The target is a bacterial DUF3467 domain-containing protein.

Target sequence: MDESKKQKPQQLQIQVNEKVADGEYANLAVITHSNAEFVFDFIRVMPGSPKANVQSRVIMTPSHAKALMLALKANIEKYEAQYGEIRMLDQQMPGYPGSVDPRMQN

Starting minibinder: QSVEEEAKELARFIAQIVKELLKSLNERSKENKRYAGVALVPYFDLSEEGYKIFRKELEKRLKEIQKQ

Computed backbone of the complex, before any changes:
């Protein structure tokens, strides 16, 4: 009979320090894995320089990486249902650096 | 200067970044077999032809890195 429990489970407290709150700019992402882990590297490639900086690295288990993929997919589906299809083909338009598939541009 | 040369140069550059990341990760951990994929790419004014060449070349180079 454990009526002497002095402490309830606490409410979750989430802190976002200033470094995290500002976020990190990235224009390249590399995802690697071994049998034990997935590593997500978000990279800044500087114009006019051969240097590439890893701005953020996240490491997770394979099961968590798969869960992340599924959560991202679900979030993208909700976004597209509300705001319309995300245009991958518009990478040549201002503000969207990236790859282009001209077969979808017609 | 050709579309092909520019596309292959970009693929080589990104593949080199991947190679250096894999080397660094392998040195830092006991695990030394890793696969890499690329989701974002920093430079695009490639044509449709350039994009196809870039993707083919990048995939080829990433496969070569994995054999090592």
């Amino acid at each position: 009979m454990d009526e002497s429990k002095k402490q309830k489970p606490q409410q979750l407290q989430i802190q976002v320090n200033e470094k995290v709150a500002d976020g990190e700019y990235a224009n390249l992402a590399v995802i690697t894995h071994s049998n034990a882990e997935f590593v997500f590297d978000f990279i800044r490639v500087m114009p006019g320089s051969p240097k590439a900086n890893v701005q953020s690295r996240v490491i997770m288990t394979p099961s968590h990486a798969k869960a992340l993929m599924l959560a991202l997919k679900a979030n993208i589906e909700k976004y597209e249902a509300q705001y319309g299809e995300i245009r991958m083909l518009d990478q040549q338009m201002p503000g969207y650096p990236g790859s282009v598939d001209p077969r979808m541009q017609n | 200067q050709s579309v092909e040369e520019e596309a292959k140069e970009l693929a080589r550059f990104i593949a080199q970044i991947v190679k250096e990341l894999l080397k660094s990760l392998n040195e830092r951990s006991k695990e030394n077999k890793r696969y890499a994929g690329v989701a974002l790419v920093p430079y695009f004014d490639l044509s449709e032809e350039g994009y196809k060449i870039f993707r083919k070349e990048l995939e080829k180079r990433l496969k070569e890195i994995q054999k090592q």

Every structure and binding outcome here is computed rather than measured.

E31K/L46M in the binder, compared with the starting sequence, produces equivalent predicted binding. Both positions lie in loops. E31 rests against target S34, whereas the lysine only grazes S34 and A36, and M46 adds a faint contact with target L89. The binder shifts, bringing its Y51 and R55 to target D90 but taking its P42 off target V45. These changes may cancel, and the starting design remains the parent sequence.

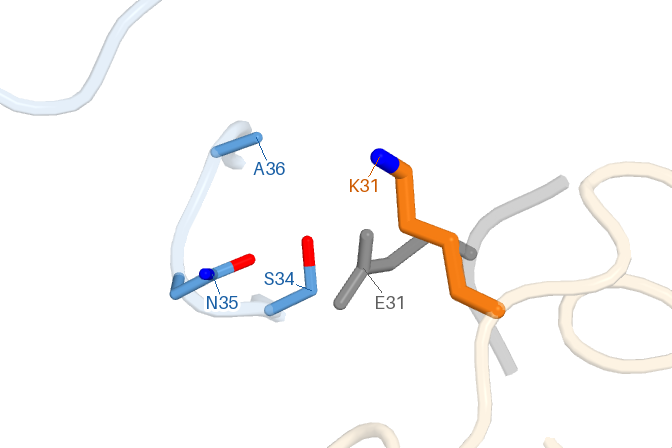
E31K beside target S34, N35 and A36, with the old side chain in gray, the new one in orange and target residues in blue. Throughout, dashed lines are the polar contacts of just the one model drawn; some don't hold up in repeat predictions, and the text doesn't count them.

The F13L/G37I mutant is expected to keep the affinity of the parent sequence. In the first helix, F13 lies against target V45 and P50, while the smaller leucine just reaches V45. In the binder's strand, I37 retains glycine's backbone hydrogen bond to target I31. The shifted pose adds a backbone bond from L40 to target A29 and a salt bridge from R55 to target D90, perhaps offsetting the lost packing. Neither substitution is kept.

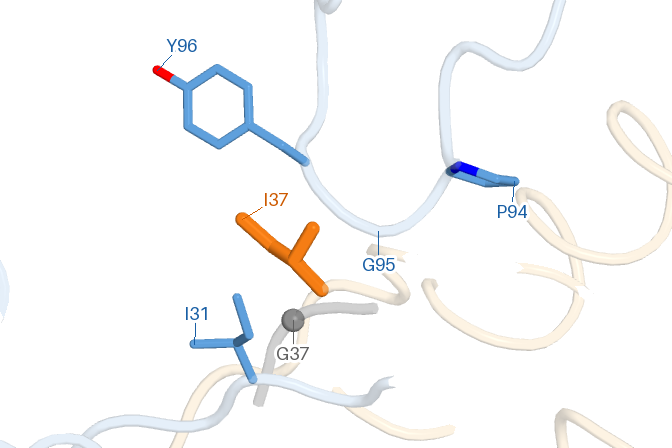
G37I with target I31, P94, G95 and Y96.

With E31G in place, modelled binding is stronger than for the parent sequence. Glycine gives up the contact with target S34, but the binder resettles: S24 hydrogen-bonds to target R57, N32 hydrogen-bonds to target N35, and R28 no longer sits near the like charge of R57. Since the lysine mutant brought no gain, the likelier explanation is glycine's backbone freedom rather than removal of a negative charge. E31G joins the parent sequence.

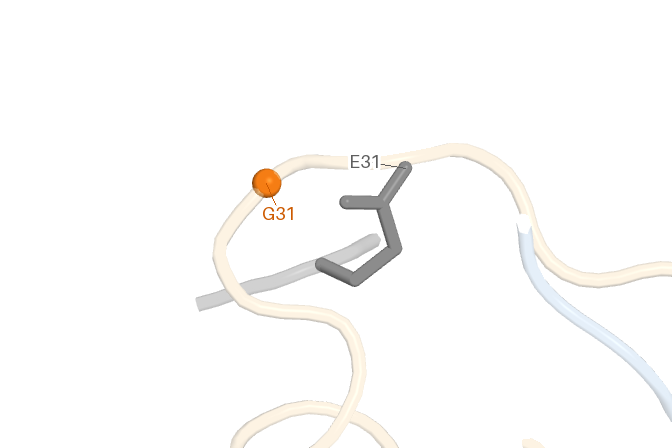
E31G, with the old binder laid onto the new pose and no target residue close enough to draw.

In silico, R34W should lower affinity for the target. This loop arginine forms a salt bridge with target E37 and a hydrogen bond to T32. Tryptophan spreads farther, onto target S34 and V39, but makes neither polar interaction, and the hydrogen bonds from binder S24 and N32 disappear too. Extra surface seems a poor trade for matched charges, so R34 stays.

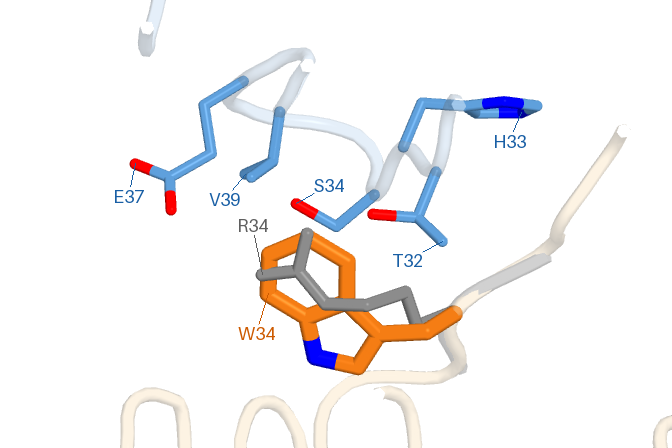
R34W with target T32, H33, S34, E37 and V39.

I'd call R34Y a predicted loser for binding the target. The tyrosine does hydrogen-bond to target E37, but a neutral side chain cannot reproduce the salt bridge, and the bond to T32 goes. The binder also moves, separating its L21, L22 and S24 from target D41, T32 and R57, respectively. Even a polar aromatic seems unable to stand in for arginine, and the mutant is dropped.

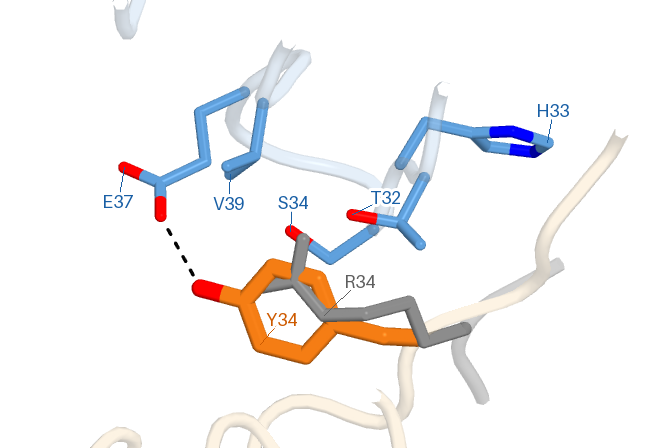
R34Y with target T32, H33, S34, E37 and V39.

Carrying L25A/R34W, the modelled complex appears less stable than that of the parent sequence. L25 reaches from the first helix to target T32, V39 and R57, whereas the short alanine holds no lasting contact. W34 again forfeits the salt bridge to target E37. Because R34W is unfavorable alone, the cost of trimming the leucine cannot be separated out. Both are discarded.

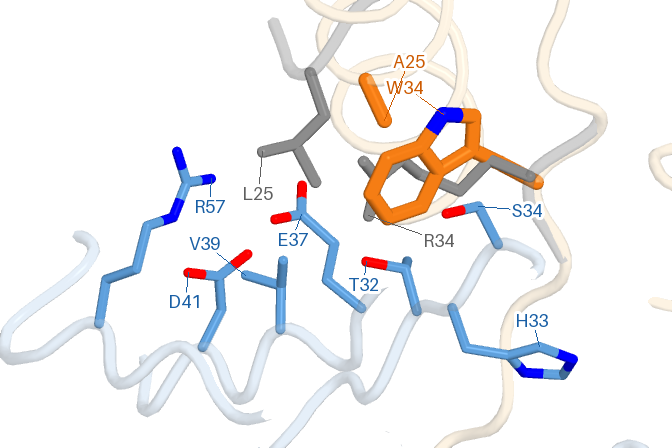
L25A/R34W with target T32, H33, S34, E37, V39, D41 and R57.

Q16D, compared with the parent sequence, produces tighter predicted binding. Neither glutamine nor aspartate at this position in the first helix makes steady contact with the target, so the contacts do not explain the gain. A longer-range effect of the new charge is possible, but only a guess. Q16D is carried forward alongside E31G.

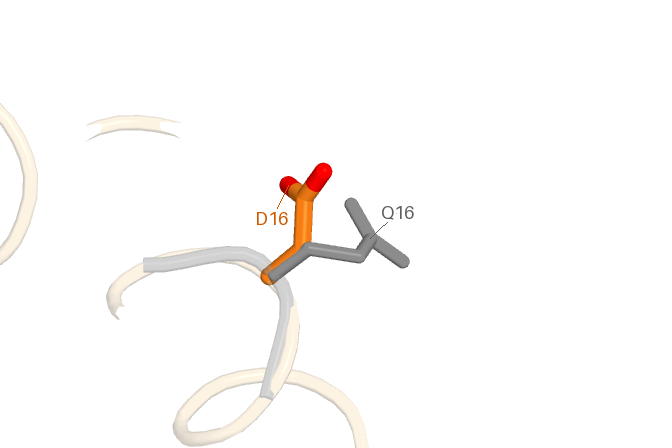
Q16D, with no target residue close enough to draw.

The R34W/D45F mutant is predicted to lose a great deal of affinity. Two loop salt bridges vanish together, from R34 to target E37 and from D45 to target R103. F45 finds target L89 instead, and W34 makes its familiar broad contact, while binder S24 and N32 lose their hydrogen bonds. The drop exceeds that for R34W alone, suggesting that D45F adds harm, although the parent sequence has changed in between. Neither is retained.

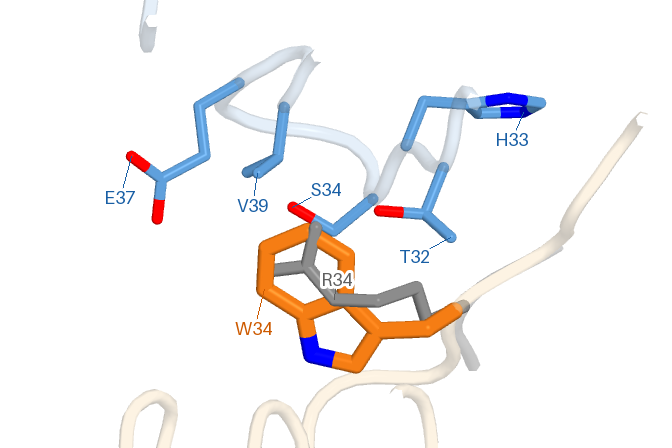
R34W, from the R34W/D45F mutant, with target T32, H33, S34, E37 and V39.

With V41N in place, computed binding is about the same as for the parent sequence. This loop valine only brushes target N27 and L28, and asparagine brushes N27 alone. With so little contact, a switch from nonpolar to polar probably has little to disturb. The parent sequence keeps V41.

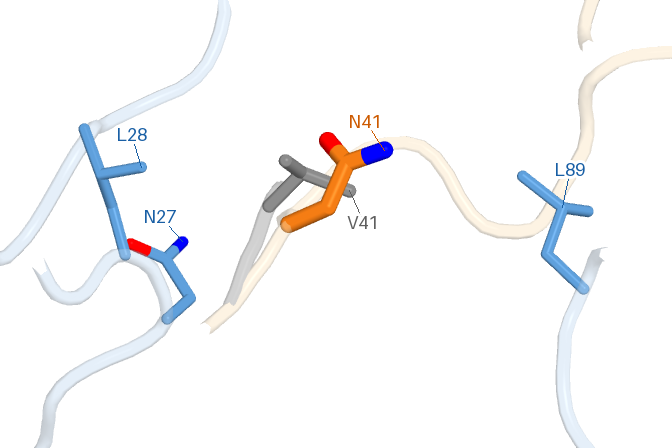
V41N with target N27, L28 and L89.

In silico, A39W/P42F should sharply lower affinity for the target. In the parent sequence, strand residue A39 pairs its backbone with target A29, and P42 in the following loop leans on target L28. The mutant cannot be placed reliably on the target, so its contacts are unknown. Tryptophan may crowd the paired strands, or replacing proline may reshape the loop, but neither can be blamed individually. Both are rejected.

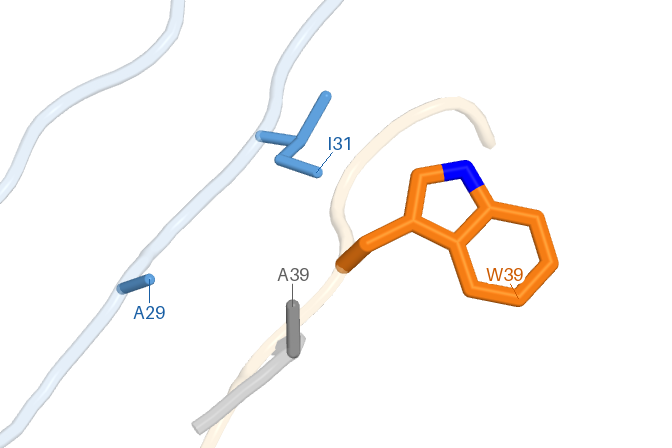
A39W with target A29 and I31, the mutant laid onto the earlier design's pose.

I'd expect R28Q to be a loser for binding the target. R28 began near the positive charge of target R57, but in the current parent sequence it reaches from the first helix to form a salt bridge with target E37 and lie against I59. Glutamine holds neither contact, and as the binder shifts, its S24 and R34 lose their hydrogen bonds. The arginine probably helps fix the pose, and it stays.

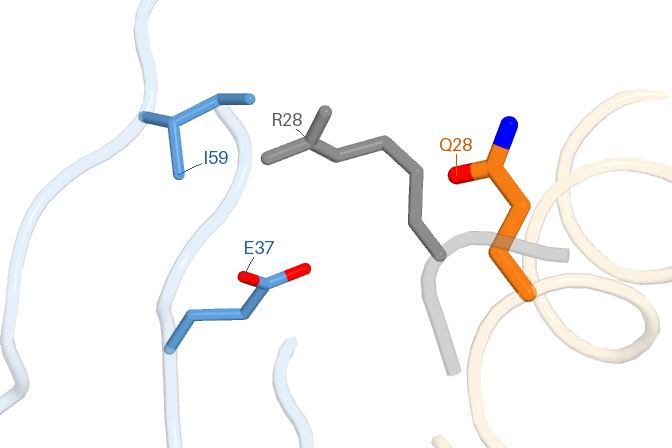
R28Q with target E37 and I59.

Carrying L21M, the predicted complex appears as stable as that of the parent sequence. From the first helix, leucine contacts target V30 and D41. The longer, more flexible methionine keeps both and extends to I43 and V54. Its added reach may be offset by the cost of ordering a flexible chain, and L21 is retained.

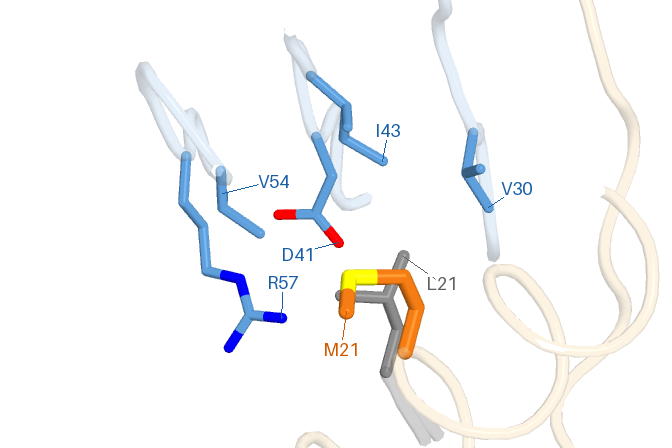
L21M with target V30, D41, I43, V54 and R57.

L22A/Y51A, set against the parent sequence, produces looser predicted binding. Shortening L22 in the first helix removes its contact with target T32. In the second helix, Y51 covers target L89 and D90, whereas alanine meets Q91 instead. Binder I14 gains a contact with target L28, apparently too little to compensate. Either truncation or both could be responsible, and neither is kept.

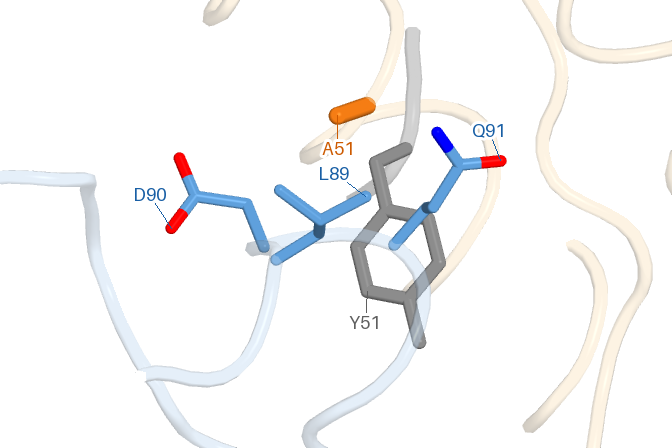
Y51A with target L89, D90 and Q91.

The K52F mutant is expected to lose affinity for the target. Neither side chain at this second-helix position engages the target steadily, so the effect looks indirect. Binder S24 and R34 lose their hydrogen bonds to target R57 and T32, and binder R28 again lies near the like charge of R57. The contacts do not reveal how the change travels that far. K52 stays.

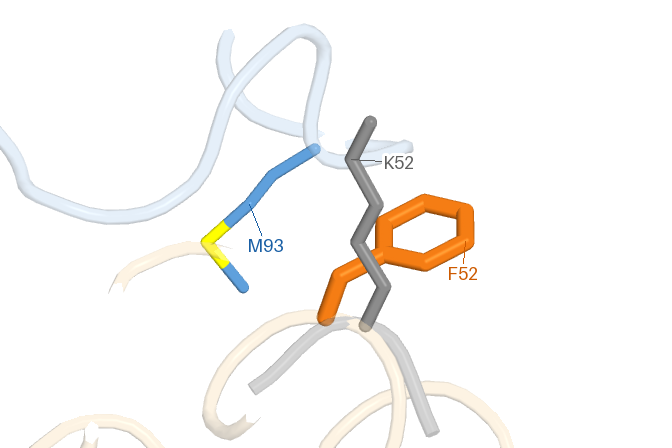
K52F with target M93.

With N32H/G37A in place, predicted binding roughly matches that of the parent sequence. In the loop, histidine stays against target N35 but loses asparagine's hydrogen bond. A37 preserves the backbone bond to target I31, and binder I14 picks up target L28. The lost bond may be minor or may be compensated. The parent sequence is unchanged.

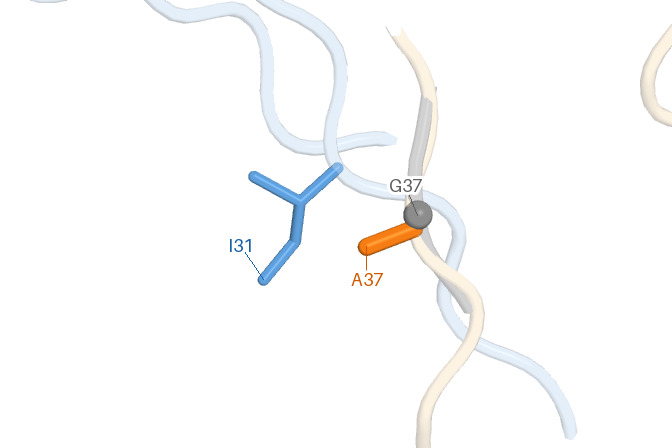
G37A with target I31.

In silico, G37D/F44E should raise affinity for the target. D37 keeps the backbone bond to target I31, as glycine, isoleucine and alanine all do. In the loop, E44 gives up phenylalanine's contact with target P47, while elsewhere binder R28 settles against target E37. Both substitutions add negative charge, but neither forms a salt bridge, so the cause is unclear and the credit belongs to the pair. Both enter the parent sequence.

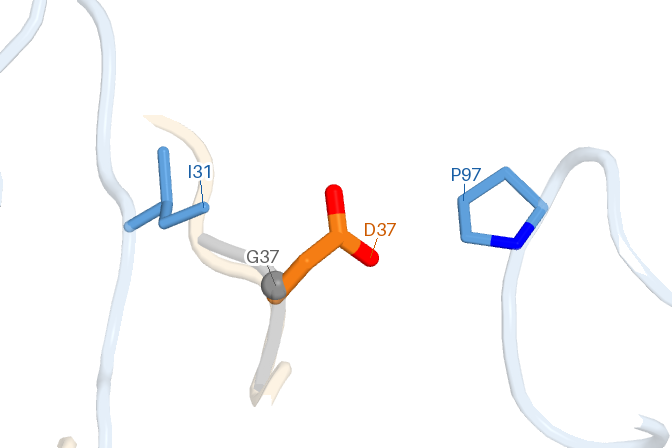
G37D with target I31 and P97.

On the prediction, I'd call R34W/V41N a loser for binding the target. Tryptophan again removes the salt bridge to target E37 and the hydrogen bond to T32, and binder N32 lets go of target N35. N41 merely skims target N27. Given the earlier single mutants, R34W is the probable cause. Neither substitution is adopted.

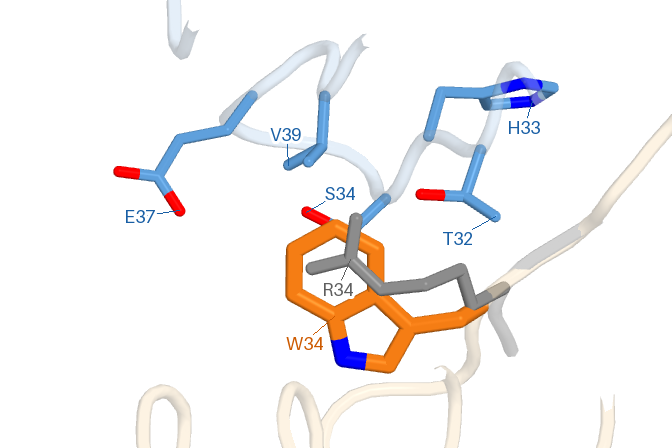
R34W, from the R34W/V41N mutant, with target T32, H33, S34, E37 and V39.

Carrying L40F, the modelled complex appears more stable than that of the parent sequence. This strand position keeps its contacts with target N27, L28 and A29, including the backbone bond to A29, and the ring now reaches target F42. Neighboring binder A39 also closes against target A29, while R34 loses some packing with target E37 but keeps the salt bridge. The larger ring plausibly fills nonpolar space that leucine leaves open. L40F is kept.

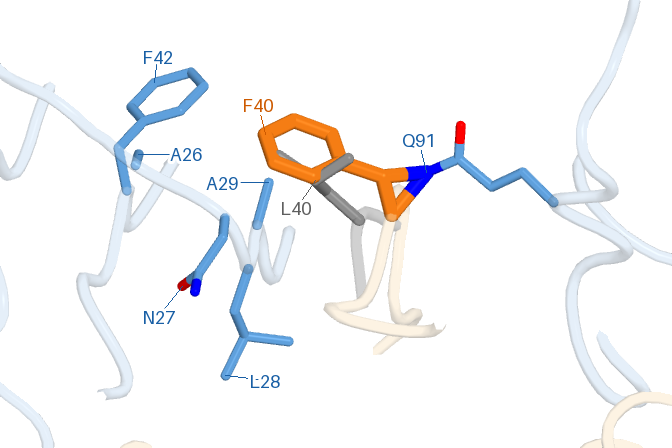
L40F with target A26, N27, L28, A29, F42 and Q91.

The best design overall is Q16D/E31G/G37D/L40F/F44E, which has a confidently modelled interface and is predicted to bind far better than the starting minibinder.

Final sequence: QSVEEEAKELARFIADIVKELLKSLNERSKGNKRYADVAFVPYEDLSEEGYKIFRKELEKRLKEIQKQ

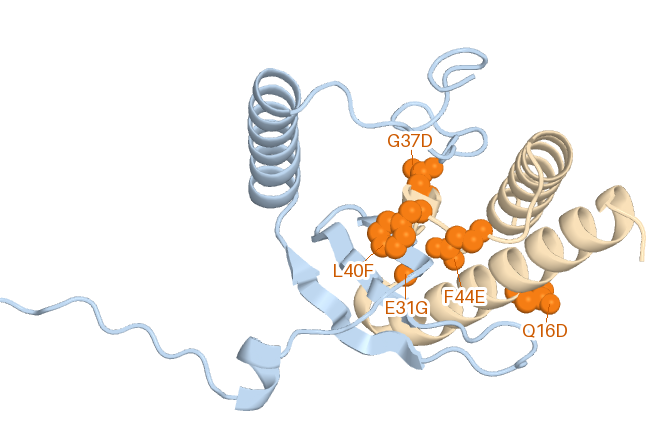
The whole final complex, with the target in pale blue, the binder in pale orange and the side chains that differ from the start as orange spheres.

For this target, the predictions favor a binder that pairs a strand with the target's strand and lays a helix alongside. Binder Y35, D37, A39 and F40 make backbone hydrogen bonds to target H33, I31 and A29. Position 37 accepts varied side chains, and position 40 prefers phenylalanine to leucine. The first helix presents nonpolar F13, I17, V18, L21 and L25 to a surface that includes target L28, V30, V39 and V45, while Y51 in the second helix meets target D90.

Around that core, the predictions favor arginines at binder positions 28 and 34 to pair with target E37, and glycine at 31, which comes with hydrogen bonds from S24 and N32 to target R57 and N35. Acidic residues are favored at 16 and, as a pair, at 37 and 44, for reasons the contacts leave open. The changes to avoid are tryptophan or tyrosine at 34, especially with D45F, glutamine at 28, phenylalanine at 52, bulky rings at 39 and 42 together, and trimming both L22 and Y51 to alanine.